# Fitting a nanobody to a tryptophan-bearing loop of a rice thioredoxin domain

A surface made of loops poses a mixed chemical problem: a binder has to cover exposed nonpolar side chains without stranding the polar backbone groups between them. The site considered here, on the thioredoxin domain of rice protein disulfide isomerase-like 1-5, presented a proline, a tryptophan and a valine beside polar and charged residues.

Target sequence: LLEGTLPPYFRSEPVPEEKGPIEKVVGRTFDSSVLESPQNVFLEVHAPWCVDCEAISKNVEKLAKHFNDLGQTNLKFARIDASVNEHPKLQINNYPTLLLYPAQDKSNPIKLSKKSNLKDMAKFVKEKLQ

Starting nanobody (VHH) sequence: QVQLQESGGGLVQAGGSLRLSCAAAGRTDNIEYMGWFRQAPGKEREFVGTMRRSDGATYYADSVKGRFIISRDNAKNTVYLQMNSLKPEDTAVYYCAAVVKNPVTGKLTQYWGQGTQVTVSS

Folding the sequences together gives this model.
Amino acid sequence: LLEGTLPPYFRSEPVPEEKGPIEKVVGRTFDSSVLESPQNVFLEVHAPWCVDCEAISKNVEKLAKHFNDLGQTNLKFARIDASVNEHPKLQINNYPTLLLYPAQDKSNPIKLSKKSNLKDMAKFVKEKLQ
Amino acid sequence: QVQLQESGGGLVQAGGSLRLSCAAAGRTDNIEYMGWFRQAPGKEREFVGTMRRSDGATYYADSVKGRFIISRDNAKNTVYLQMNSLKPEDTAVYYCAAVVKNPVTGKLTQYWGQGTQVTVSS
């Protein structure tokens, strides 16, 4: 390989093939799946050392099911493991972090409180949908 | 089963340094991360920093970045926390934590030590 002629390398997991109600985002797909997506994106940022992540992930799954059952097509739920996936526009070091990327403004994601109950979080997300 | 034992806590003046150690014993083969959390009186336990076992990569909370350094021994079953430029707000019980991955199910389990007190006097 030609060192010095390559752009800086950012760590990424392989692009996943599995599909589910919550998309697994990796470093290589962060641009296309989050920043360039025409949808609003609800992103959970997690890491293996995260104490609260299992419980929060279960709540995010319930939230994803709720909006999917409502037929909401302008909202995507995603998660990324920040310990093995890097991106220059994802500078998060506290986990879990919940972000809502508005379809109309991906440069200004909204940080959601992980302490909000599921009902209040659903209401907040619904108010922000475009 | 993983057992974690912290040592090295104590009293130190502001601006000083202290080094904590954490030794892992038991079934250590599947440890993926070893690191540190802390809990100040009346506050929730908070992340300090961790090291990935496979490649030695380190991650730190913003409040300690540049002042605290995680390292490990050659056998990779002991991690250290070098704490420099200590401030009174660093006063807390420091807990060692290990993330262990079940090789069959992939489930992650976090094991905790009993903690060691660090007190930074002004």

All structures and mutational effects were computed, and none was measured. Residues were numbered sequentially along each chain, without an antibody numbering scheme.

In the starting model, binder residues Tyr33, Phe47, Thr50, Tyr59 and Val99 gathered around target Trp49, while the binder's framework residues Phe37 and Trp112 lay against target Val51. Each design was made from the running best, initially this nanobody, and compared with it.

## The CDRs around target Pro48, Trp49 and Ser83

Q110D, in CDR3, was strongly disfavored by the calculation. Binder Gln110 had formed a hydrogen bond with the backbone of target Trp49, and the mutant could not be placed reliably on the target. Aspartate is shorter, is charged and lacks a side-chain donor, so it probably could not stand in for the amide.

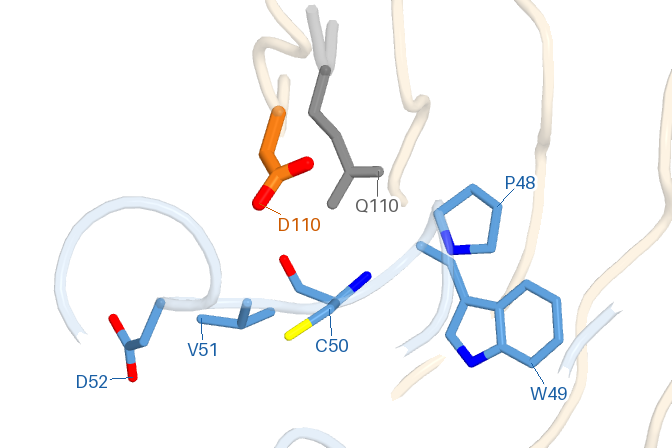
Q110D beside target Pro48, Trp49, Cys50, Val51 and Asp52, with the old side chain in gray, the new one in orange and target residues in blue. Here and below, any dashes link polar atoms that lie close in one sampled model; some don't hold up in repeat predictions, and the text doesn't count them.

Y33K+D55F+Y59E was predicted to bind much more weakly. In the binder, Tyr33 of CDR1 had covered target Pro48 and Trp49 and hydrogen-bonded to Ser83. In CDR2, Tyr59 had rested on target Trp49 and Ser83 and bonded to the latter's backbone, while Asp55 only grazed target Arg11. No dependable binding mode emerged. Exchanging two aromatic rings for charges was a plausible cause, although the mutations were not separated.

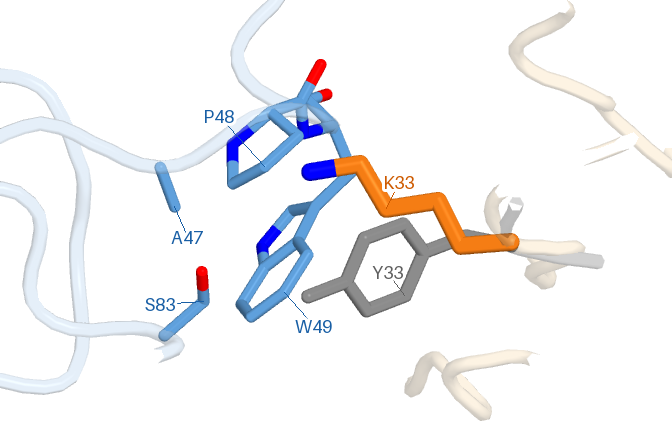
Y33K superimposed on the earlier design's pose, with target Ala47, Pro48, Trp49 and Ser83.

With Y33D alone, predicted affinity was far lower, and the binder's position became uncertain. A small carboxylate would be costly to desolvate and could hardly replace the tyrosine ring over target Pro48 and Trp49.

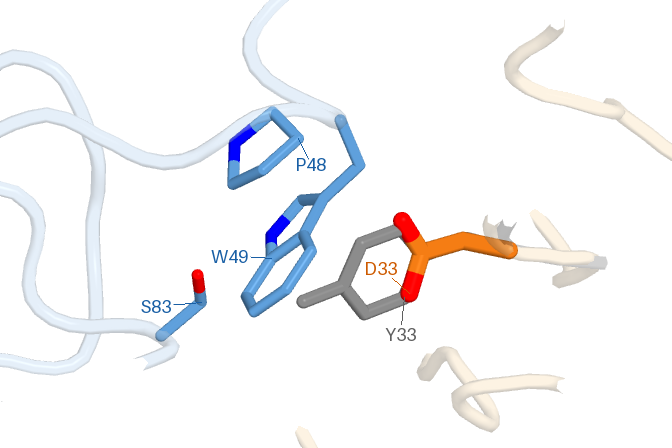
Y33D laid onto the earlier design's pose, near target Pro48, Trp49 and Ser83.

The modelled interface deteriorated sharply with Y33V+D55Y+Y59M, which gave no well-defined complex. Both binder tyrosines on target Trp49 had received nonpolar replacements, suggesting that hydrophobicity alone did not substitute for their shape or their bonds to target Ser83. The new tyrosine at binder position 55 may also have contributed.

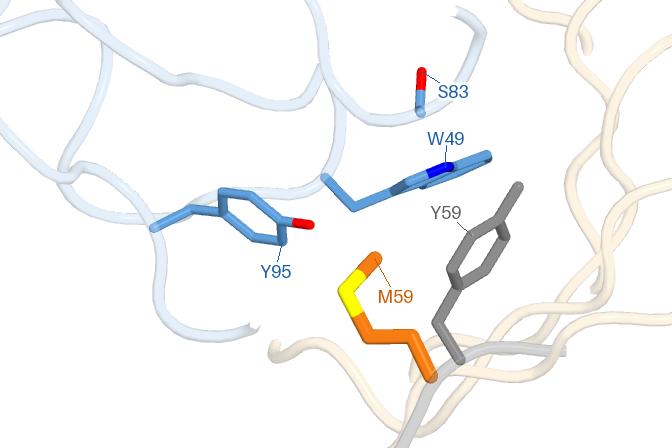
Y59M with target Trp49, Ser83 and Tyr95.

Y33H left predicted affinity essentially unchanged and was not carried forward. Binder His33 still lay against target Trp49 but gave up the contacts with Pro48 and Ser83. The nanobody shifted: its Phe47 gained packing on target Tyr95 and a backbone hydrogen bond to target Asn94, and its Ala61 met target Asn93. Meanwhile, binder Tyr59 and Asp62 lost their hydrogen bonds to target Ser83 and Asn93, respectively, and binder Leu108 left target Pro48. Gains and losses apparently balanced.

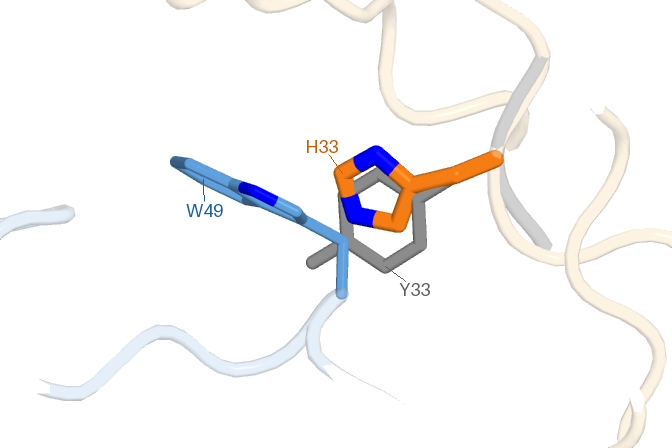
Y33H beside target Trp49, with the old binder laid onto the new pose.

Y33L+Y59L+Q110Y was computed to be highly unfavorable. It removed two binder rings from target Trp49 and replaced three side chains that had hydrogen-bonded to target Ser83 or the Trp49 backbone. No trustworthy pose remained, and the loss could not be assigned to any one mutation.

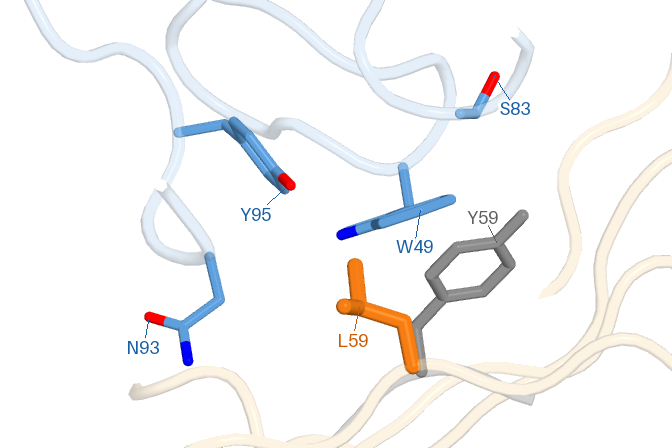
Y59L superimposed on the earlier design's pose, with target Trp49, Ser83, Asn93 and Tyr95.

The calculation strongly disfavored R52Y, in CDR2. Binder Arg52 had sat near the like charge of target Arg11, but it had also hydrogen-bonded to the backbone of target Ser83. The mutant had no reliable placement, so the reach and donor groups of arginine may have been worth more than relief from repulsion.

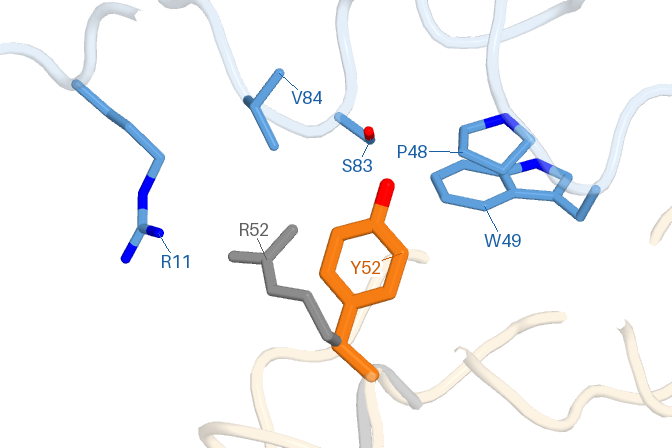
R52Y laid onto the earlier design's pose, with target Arg11, Pro48, Trp49, Ser83 and Val84.

V99Y, in CDR3, lowered predicted affinity. The compact binder Val99 had fitted against target Pro48 and Trp49, where a phenol ring may have been too bulky. The mutant complex was too uncertain to confirm this.

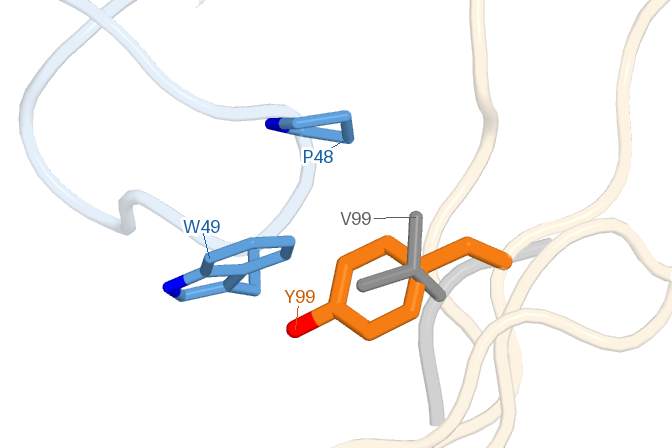
V99Y next to target Pro48 and Trp49.

## The interface rim and the packing on target Trp49

E32D, in CDR1, was favored by the calculation and became the running best. Neither acid made a persistent contact with the target, but the pose moved. Binder Phe47, Ala61 and Asp62 gained packing on target Tyr95, Asn93 and Gln91, respectively. Hydrogen bonds from binder Tyr33 and Tyr59 to target Ser83 were lost, as was that from binder Asp62 to target Asn93. The benefit seemed indirect, and the contacts did not show why a shorter side chain moved the binder.

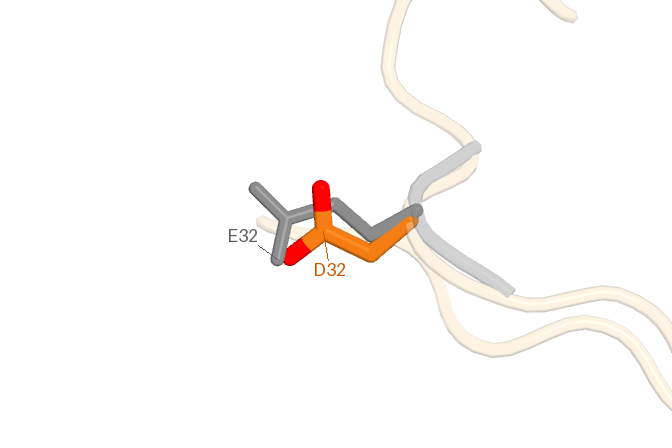
E32D with the old binder laid onto the new pose and no target residue near enough to draw.

Added to E32D, T50E was predicted to bind far more weakly. Binder Thr50, in CDR2, had pressed against target Trp49, and the glutamate mutant lacked a dependable pose. A longer, charged side chain probably fitted poorly against the indole.

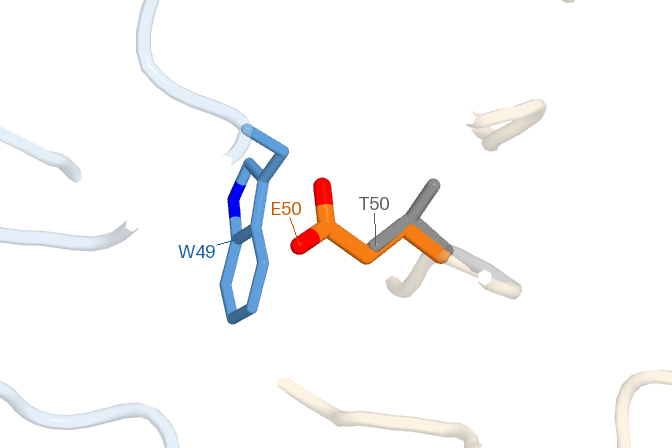
T50E superimposed on the earlier design's pose, beside target Trp49.

The modelled interface deteriorated with T58L, in CDR2. Neither residue held a lasting target contact, yet the binder shifted and lost the three packing contacts gained with E32D. Binder Tyr59 and Asp62 recovered their original hydrogen bonds, and binder Arg52 again approached target Arg11. This reversal suggested that packing along target Gln91 to Tyr95 mattered more than those bonds.

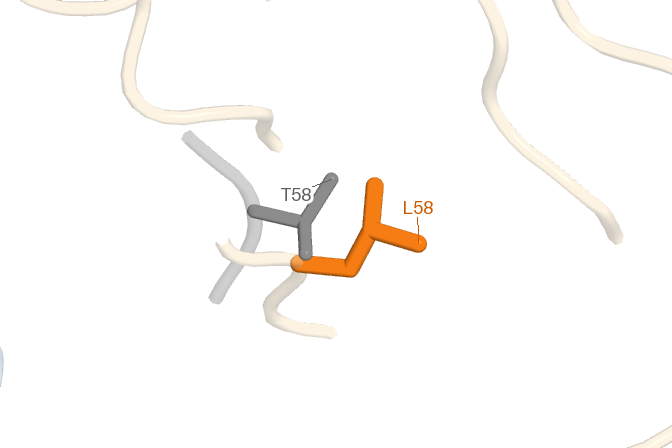
T58L, with no target residue close enough to be shown.

Y33R+L108F+T109Q gave much lower predicted affinity. Binder Tyr33 had covered target Pro48 and Trp49, while in CDR3, Leu108 lay on target Val51 and Thr109 just brushed it. The mutant could not be positioned with confidence. This matched the other designs lacking an aromatic ring at position 33, though the CDR3 mutations could have shared the responsibility.

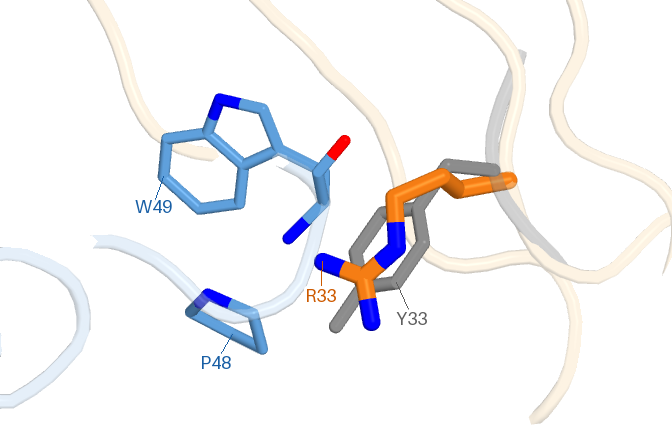
Y33R laid onto the earlier design's pose, with target Pro48 and Trp49.

T50S was computed to be very unfavorable. Binder Ser50 kept a hydroxyl but scarcely reached target Trp49, against which threonine had packed. Together with T50E, this implied a closely fitted space in which a single methyl group mattered.

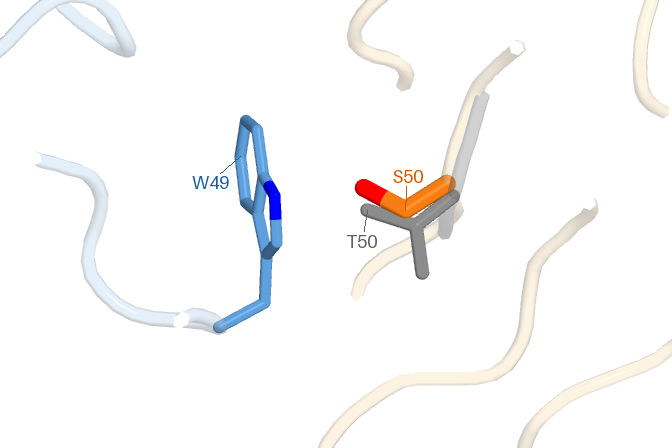
T50S beside target Trp49.

## CDR2 near target Ser83 and CDR3 near target Val51

Y59N was predicted to bind more tightly and joined E32D in the running best. Binder Asn59 lay against target Trp49 and Ser83, just as tyrosine had. A ring was therefore dispensable here, but the unchanged contacts did not explain the gain.

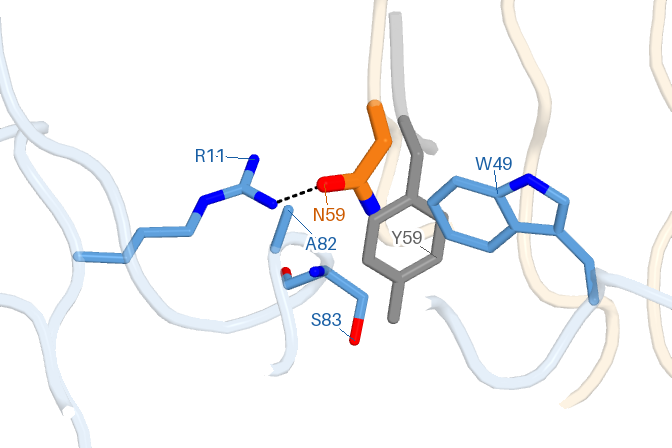
Y59N with target Arg11, Trp49, Ala82 and Ser83.

T58Q+V99I+L108V was disfavored by the calculation. Binder Gln58 kept the backbone hydrogen bond to target Arg11 that Thr58 made in the running best. Likewise, binder Ile99 still met target Trp49, and binder Val108 still met target Val51. With the same partners throughout, the contacts offered no clear cause.

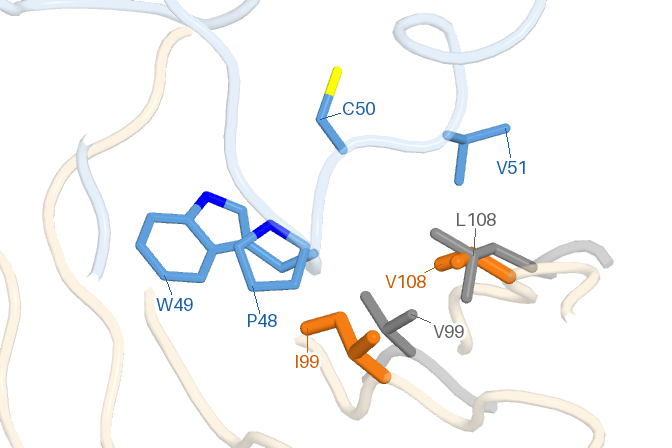
L108V and V99I with target Pro48, Trp49, Cys50 and Val51.

The modelled interface improved with Y33F+T58I+L108K, and all three mutations were carried forward. Binder Phe33 preserved the ring packing on target Pro48 and Trp49. Binder Lys108 lay along target Val51, as leucine had, and added a hydrogen bond to the backbone of target Pro48. Against this, binder Ile58 only skimmed target Arg11, without the earlier backbone bond. Binder Ala61 also left target Asn93, and binder Asp62 lost its hydrogen bonds to the backbone of target Ile92. The lysine's new bond was a possible source of the gain, but this design isolated no mutation.

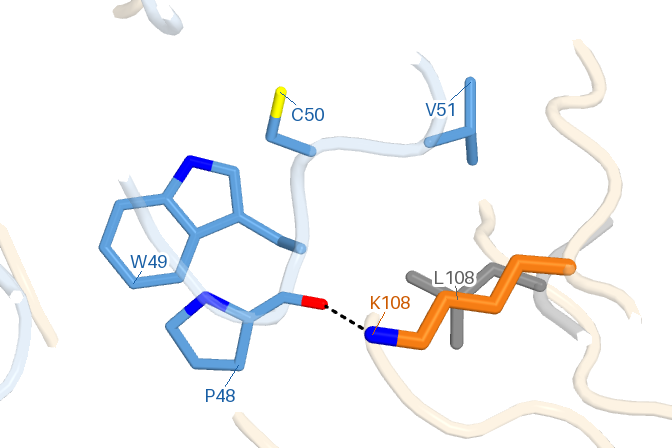
L108K with target Pro48, Trp49, Cys50 and Val51.

Predicted affinity fell with N59V. In the running best, binder Asn59 packed against target Trp49 and Ser83 and now also hydrogen-bonded to the Ser83 backbone. Valine kept only the packing, and the backbone bond from binder Phe47 to target Asn94 disappeared too. A compact polar side chain thus seemed to suit this position better than a purely nonpolar one.

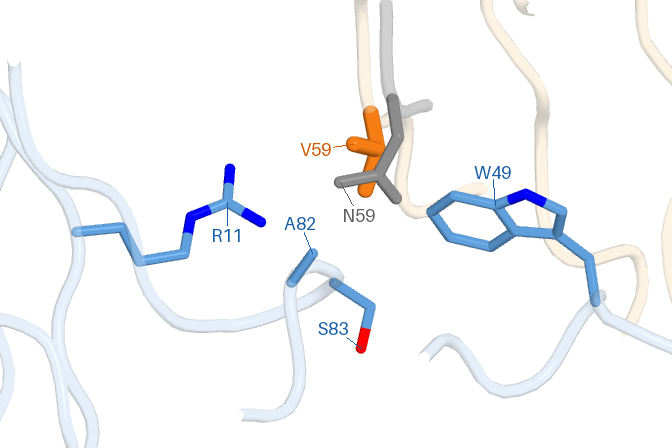
N59V with target Arg11, Trp49, Ala82 and Ser83.

K108S was predicted to bind more weakly. Binder Ser108 lost the hydrogen bond to the backbone of target Pro48 and made only glancing contact with target Val51. Lysine's length probably served both purposes, laying methylene groups on the valine while bringing an amine to the backbone.

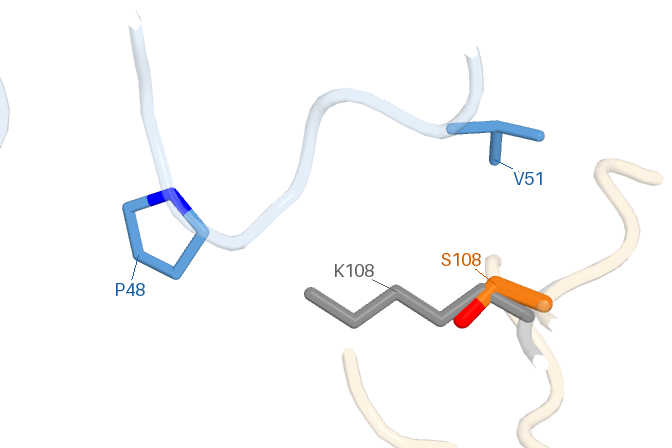
K108S beside target Pro48 and Val51.

## The interface as a whole

The best design overall was E32D+Y33F+T58I+Y59N+L108K. Its predicted affinity was far higher than that of the starting nanobody, and its interface was modelled with confidence.

Final sequence: QVQLQESGGGLVQAGGSLRLSCAAAGRTDNIDFMGWFRQAPGKEREFVGTMRRSDGAINYADSVKGRFIISRDNAKNTVYLQMNSLKPEDTAVYYCAAVVKNPVTGKKTQYWGQGTQVTVSS

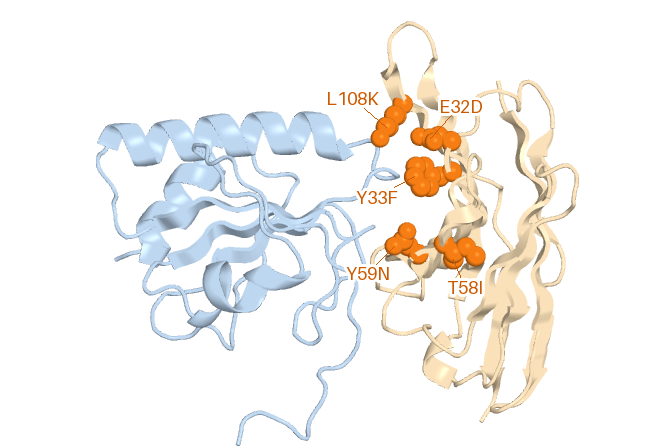
The whole final complex, with the target in pale blue, the binder in pale orange and side chains that differ from the start as orange spheres.

The predictions favored a binder that enclosed target Trp49 with Phe33, Phe47, Thr50, Asn59 and Val99, and covered target Val51 with Val99, Lys108 and Gln110. Framework residues, whose roles were not tested by mutation, extended this surface. Binder Arg45, Phe47 and Asp62 engaged the target loop from Gln91 to Tyr95, and binder Lys65 formed a salt bridge with target Glu86.

At binder position 33, the calculation favored an aromatic ring, accepting tyrosine, histidine or phenylalanine. It preferred the small branched residues threonine at 50 and valine at 99. Where the target's backbone was within reach, it favored side chains that could both pack and donate a hydrogen bond, a short asparagine at 59 and a long lysine at 108.

On the same predictions, the mutations to avoid were acids at binder positions 33, 50 or 110, serine at 50 or 108, tyrosine at 52 or 99, and valine at 59. Rim positions also deserved attention: aspartate at 32 was favored and leaves of absence from the interface did not make position 58 neutral, since leucine there was disfavored. Both mutations shifted the modelled pose without any steady contact of their own.